The target is a 3-hydroxymyristoyl/3-hydroxydecanoyl-(acyl carrier protein) dehydratase from Desulfobacter, or possibly one domain of it. The site combines a helix end, the loop that follows it and several strands, offering both hydrophobic side chains and exposed backbone. The binder is a 117-residue nanobody. All the complexes described here are computer models, and every binding outcome is a prediction drawn from them, not a measurement.

Target sequence: MTPSVEMADRSGPGYEVSKISMTEASIITARTIFAPESPWFDGHFPDNPIVPGIAQMSMIFDLMQRTMGPGVKLEGFKRVRFKQLIRPNTPISVLIKPAKKTPNRFEYQLTADQKVVCTGFIDIRIGQTVRPPEQGNRM

Starting nanobody: QVQLVESGGGLVQAGGSLRLSCAASGITVRSVNMAWYRQDPGKQRALVARILKGRFTLYDDSVKGRFTISRDNAKNTVHLQMNSLKPEDTAVYYCNAWDVNTGEDYWGQGTQVTVSS

Folding the sequences together gives this model.
Amino acid sequence: MTPSVEMADRSGPGYEVSKISMTEASIITARTIFAPESPWFDGHFPDNPIVPGIAQMSMIFDLMQRTMGPGVKLEGFKRVRFKQLIRPNTPISVLIKPAKKTPNRFEYQLTADQKVVCTGFIDIRIGQTVRPPEQGNRM
Amino acid sequence: QVQLVESGGGLVQAGGSLRLSCAASGITVRSVNMAWYRQDPGKQRALVARILKGRFTLYDDSVKGRFTISRDNAKNTVHLQMNSLKPEDTAVYYCNAWDVNTGEDYWGQGTQVTVSS
């Protein structure tokens, strides 16, 4: 009877993640929410808590790392537009999809309260990752 | 239980080609991200190519245009076609699977590729 969505969020990045998945078109979708207790609101702003732009960008890269696996590095963000403010406890729908003509670029969109609140592009690269050999875990 | 078994490695002259295969069991290659890594003698393992769930591919700059990662869903295998091989490509090549839902990965035992001058 107890929901277990919190048990899937391992790091405590200042927001909760649910329904994270990748489609067979390499489109990433997720639902996220910033609780009022999130440290992202410290100093941002007194009596007027707003999800910072940097928190939104950090979340996009985090979701990509969670879905793509190790070895994904941030190259940068392009054409980021913050269209609406996001308040605490506002469910956010995340959509990240490959850009049409630019290798290693993804287009993303955040939606809250049925409105687009943020859009942009994120560029990634792959690089070295140290991974130990499989230890042979079995059933 | 997940197993990944690589094959297709061997000795080849510079300029030649090899096709590596990774047979998967216990997972469906269509449903996960698949990758090839390589480990040069005395160095750390490096990501060479990744094919995301779906068909989006990512390549290290040193292999772009020479290597192609692909997926055969019917045979539940992933391949690395390696063309225009160079002595610098000599390494043990490892197949990797990354499960999007759990964040867990799985590794094969590796296959040796040796490119002679």

Residues are numbered sequentially along each chain, with no antibody numbering scheme. In the starting model, the nanobody's CDR1 and CDR3 reach the target's helix end at R66 to M68. CDR2 lies across the target's M22, S26, P98, F106, I124 and I126, and framework residues extend the interface toward its C-terminal tail. Each mutant is compared with the parent, meaning the best design up to that point.

Replacing W with E at position 98, in CDR3, is predicted to destabilize the complex severely. The parent's tryptophan donates a hydrogen bond to the backbone of target R66 and rests against G69 and P70. With glutamate, the model finds no reliable binding arrangement. A short, charged side chain probably cannot replace a broad ring that both covers the loop and carries a hydrogen bond donor.

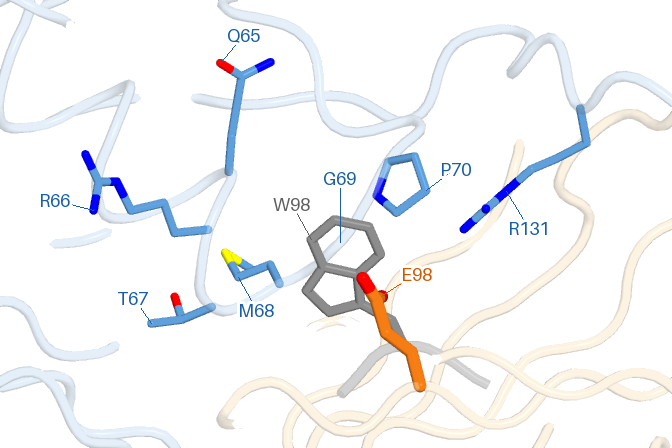
W to E at binder position 98 near target residues Q65 to P70 and R131, with the old side chain in gray, the new one in orange and the target in blue. In every panel, a dashed line is a polar contact in that particular model; the text goes by what most predictions agree on, which may be fewer bonds.

The mutant with L to M at position 52, in CDR2, is predicted to bind much more weakly. Leucine nestles against the target's M22 and M68, whereas the methionine mutant has no convincing placement. Both side chains are hydrophobic, which suggests that leucine's branched shape matters as well.

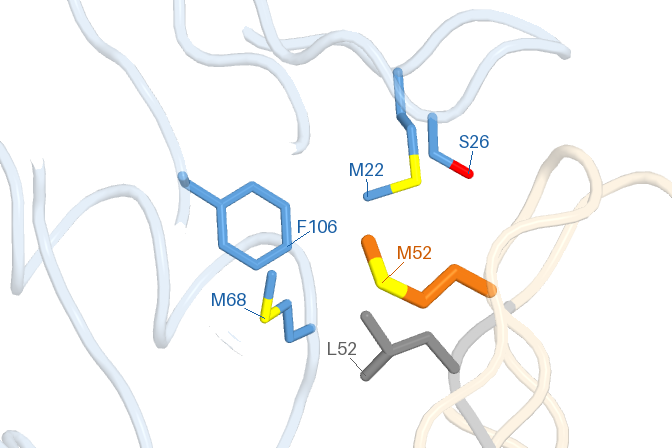
L to M at binder position 52, with target M22, S26, M68 and F106.

For F to W at position 56, also in CDR2, the predicted effect is strongly negative. Phenylalanine lies against target P98 and F106 while its backbone forms a hydrogen bond with S26. Tryptophan leaves the docking uncertain. It preserves aromatic character, but its larger ring system may not fit the space.

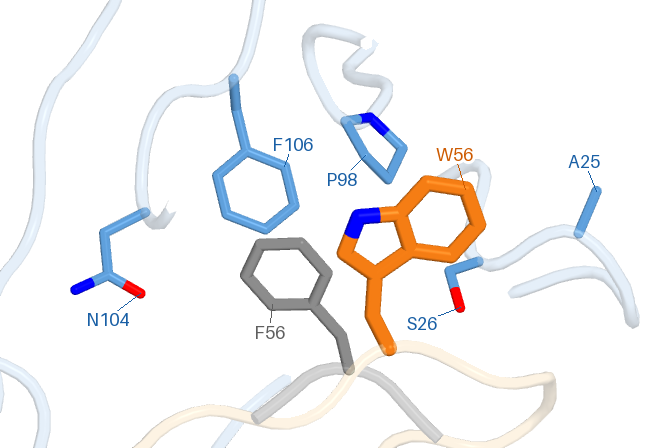
F to W at binder position 56, with target A25, S26, P98, N104 and F106.

With L to G at position 52, predicted binding is again far weaker, and the model cannot settle on a complex. Glycine has no side chain to put against the target's M22 and M68, so it would leave a hydrophobic gap and might also loosen CDR2.

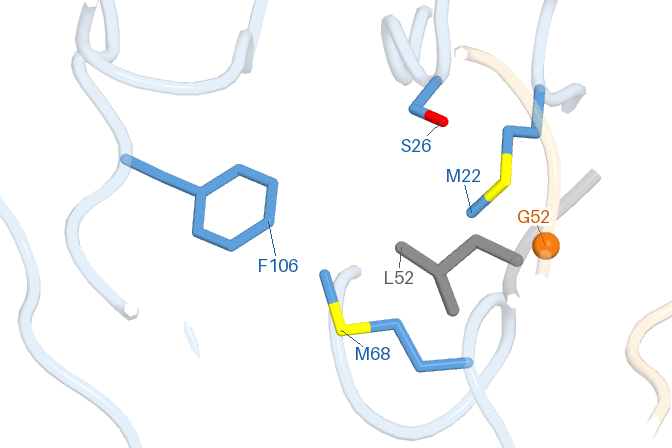
L to G at binder position 52, laid onto the parent's pose, with target M22, S26, M68 and F106.

Changing F to I at position 56 leaves predicted binding about the same. Isoleucine keeps the contact with target P98 and leans against S26, although the F106 contact and the backbone hydrogen bond disappear. An aromatic ring therefore seems dispensable in this setting. With no gain, the parent keeps its phenylalanine.

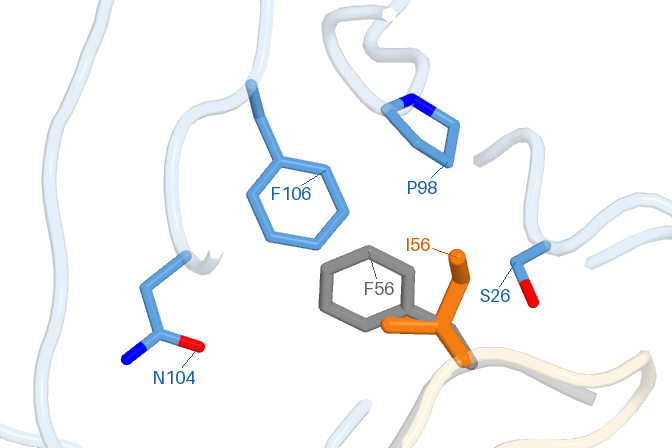
F to I at binder position 56, with target S26, P98, N104 and F106.

A replacement of L with S at position 58, in CDR2, is predicted to weaken binding greatly. Leucine covers the target's I124 and I126, and the serine mutant cannot be placed with confidence. A small hydroxyl-bearing side chain is likely a poor partner for these nonpolar strand residues.

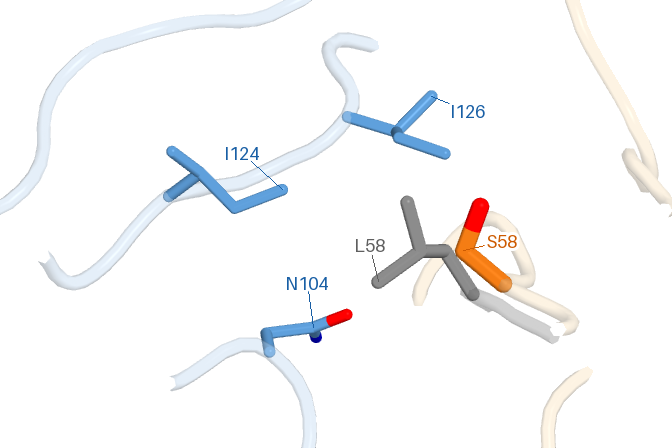
L to S at binder position 58, with target N104, I124 and I126.

The mutant carrying E to A at position 104, in CDR3, is predicted to bind more weakly. Neither glutamate nor alanine makes a lasting contact with the target. Elsewhere, the binder's W98 even gains packing against target R66 and T67. The contacts do not explain the decline, and they show that extra contacts need not mean a better design.

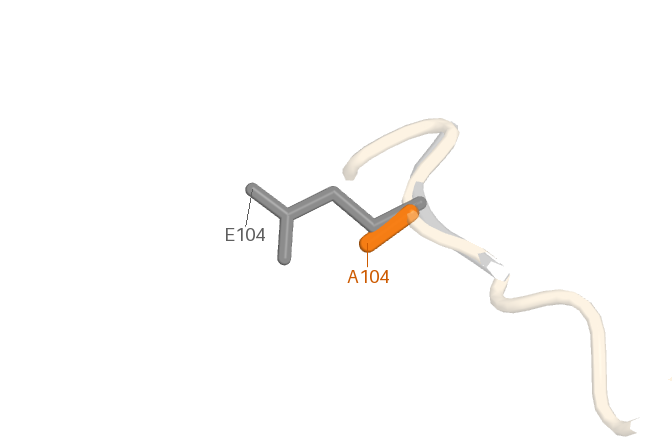
E to A at binder position 104, with the parent laid onto the mutant's pose and no target residue close enough to be drawn.

Swapping N for M at position 33, in CDR1, has a large negative predicted effect. Asparagine forms hydrogen bonds with the backbone of target T67 and M68, and with methionine no dependable pose emerges. Helix ends often expose carbonyl oxygens, which an amide can satisfy and a methionine side chain cannot. That is a plausible reason for the loss.

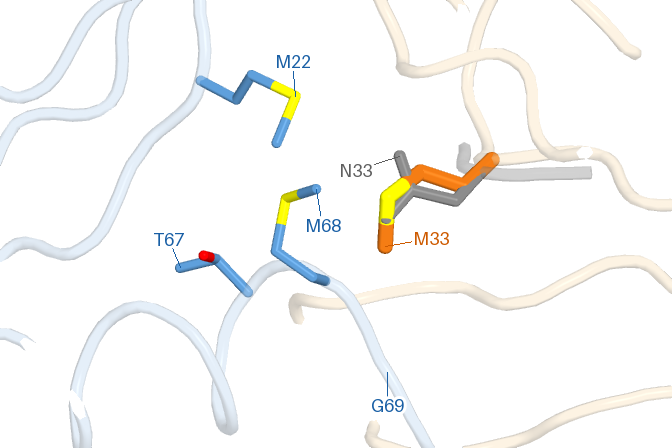
N to M at binder position 33, with target M22, T67, M68 and G69.

Putting Y in place of L at position 52 is predicted to destabilize the complex markedly. Leucine's fit against target M22 and M68 gives way to an unresolved binding mode. Tyrosine may be too bulky, and since methionine and glycine also fare badly, the position appears to need a particular size and shape.

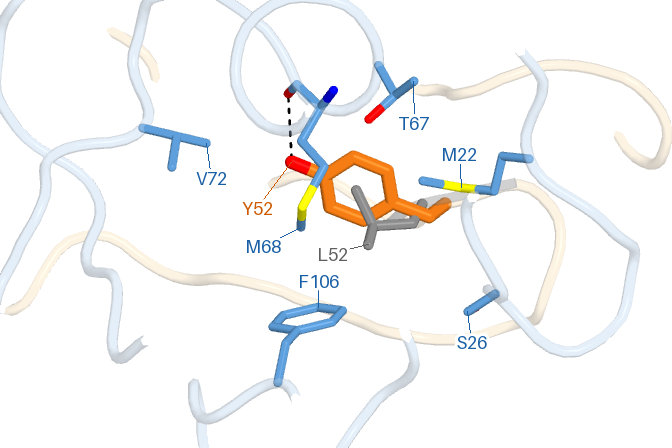
L to Y at binder position 52, with target M22, S26, T67, M68, V72 and F106.

With E to Q at position 104, the nanobody is predicted to bind more tightly. Glutamine, like glutamate, has no persistent contact with the target. The changes appear elsewhere: the binder's R50 now lies against target M68, and its V100 reaches S21 and M22. Removing the charge cannot be the whole explanation, because alanine does that too. A neutral polar side chain of similar length may help position CDR3, though the contacts do not establish this. The mutant becomes the parent, and Q104 is carried forward.

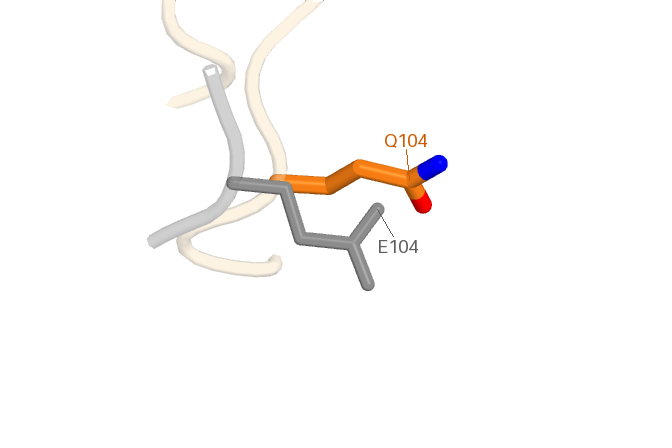
E to Q at binder position 104, with no target residue close enough to be drawn.

On this new parent, W to T at position 98 is predicted to weaken binding sharply. Tryptophan here spans target M68, G69 and P70 and retains its hydrogen bond to the R66 backbone. The threonine mutant yields no trustworthy arrangement. Threonine can donate a hydrogen bond, but like glutamate it probably lacks the reach and flat surface this spot requires.

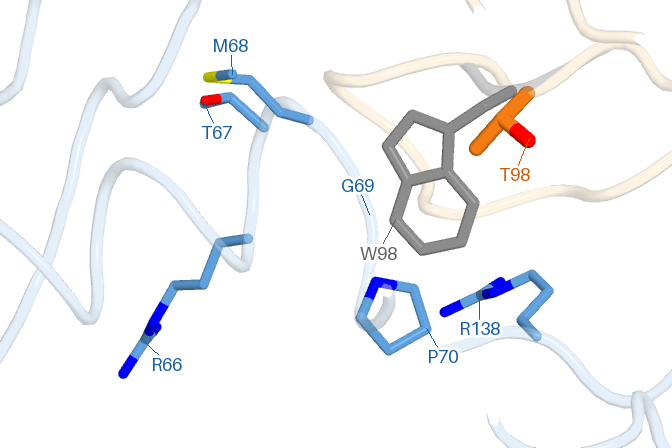
W to T at binder position 98, with target R66 to P70 and R138.

For F to L at position 56, the predicted effect is negative. Leucine still meets target P98 and F106, but the backbone hydrogen bond to S26 is gone. The binder's L52 also loses contact with target S26, and its V100 with M22. Isoleucine gave up the same hydrogen bond without a clear penalty, albeit in the earlier parent, so the wider loosening may be the better explanation.

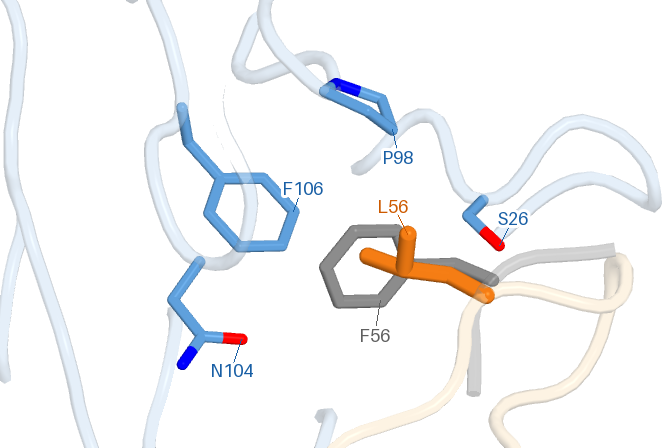
F to L at binder position 56, with target S26, P98, N104 and F106.

The replacement of L with I at position 52 is predicted to make binding far weaker. In this parent, leucine touches target M22, S26 and M68, while the isoleucine mutant has no well-defined pose. The two residues are isomers, so even moving the branch closer to the backbone seems enough to spoil the fit.

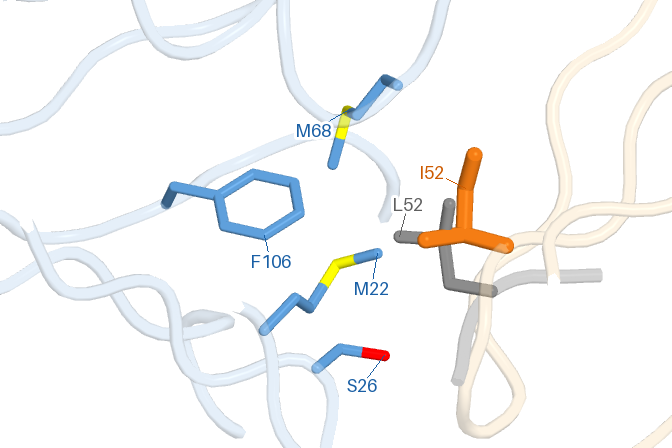
L to I at binder position 52, with target M22, S26, M68 and F106.

Changing G to R at position 54, in CDR2, is predicted to destabilize the complex substantially. Glycine only grazes target T23, E24 and S26, yet with arginine the model cannot dock the nanobody reliably. The nearby acidic E24 might look like a partner for arginine, but the loop may have no room for a side chain, or may need a backbone conformation that favors glycine.

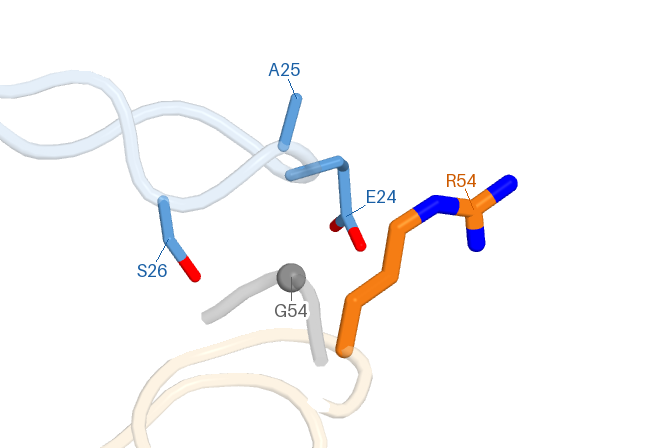
G to R at binder position 54, with target E24, A25 and S26.

Next door, R to D at position 55 is predicted to stabilize the complex. Both arginine and aspartate merely brush target S26, and the gains belong to their neighbors. The binder's K53 forms a new hydrogen bond from main chain to main chain with S26, and the backbone of G54 bonds to that serine too. Aspartate often supports tight turns, so it may shape CDR2 to present its backbone to the target. This replacement is kept.

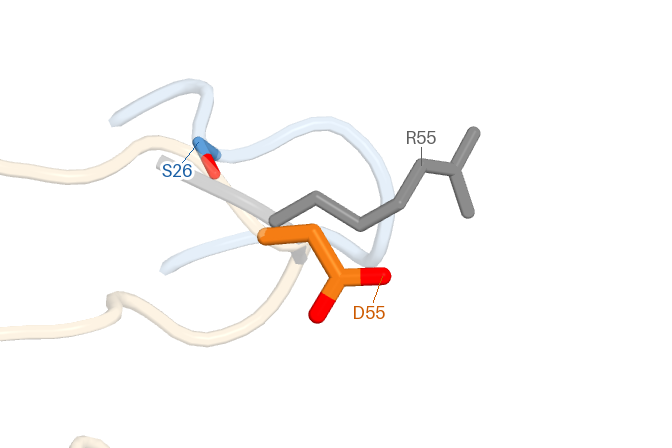
R to D at binder position 55, with target S26.

The best design overall combines E to Q at position 104 with R to D at position 55. It is predicted to bind much more tightly than the starting nanobody, although confidence in its modeled interface is only moderate.

Final nanobody: QVQLVESGGGLVQAGGSLRLSCAASGITVRSVNMAWYRQDPGKQRALVARILKGDFTLYDDSVKGRFTISRDNAKNTVHLQMNSLKPEDTAVYYCNAWDVNTGQDYWGQGTQVTVSS

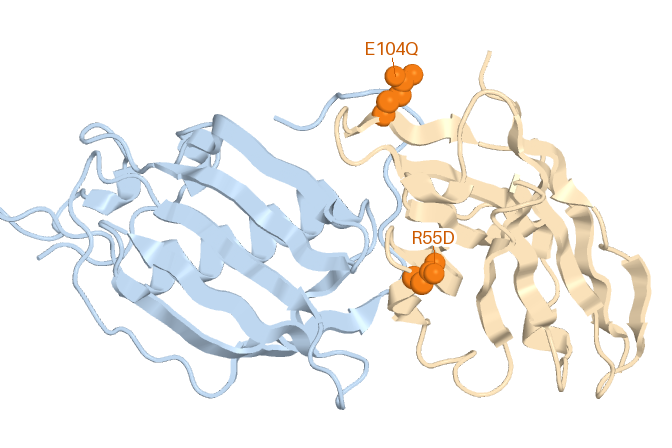
The whole final complex, with the target in pale blue, the binder in pale orange and the side chains that differ from the start as orange spheres.

Against this target, the predictions favor hydrogen bonds to exposed backbone alongside closely fitted hydrophobic side chains. At the helix end and its following loop, the binder does best with an amide, N33, bonding to target T67 and M68, and a large aromatic donor, W98, covering M68 to P70. The binder's R50 and Y37 add further bonds to the backbone there, though neither was varied. In CDR2, the models favor leucine specifically at position 52, against target M22 and M68, and a nonpolar leucine at 58, over I124 and I126. Position 56, facing target P98 and F106, suits phenylalanine, with isoleucine tolerated in the starting design.

The predictions also favor glycine at binder position 54 and aspartate at 55, where the turn meets target S26, and glutamine at 104, away from direct contact. They argue against shrinking W98 or L58, removing the donor at 33, putting bulk at 54, or using tryptophan or leucine at 56. Even conservative replacements at 52 are disfavored, while the predicted gains come from residues that hardly touch the target and appear to help their neighbors fit.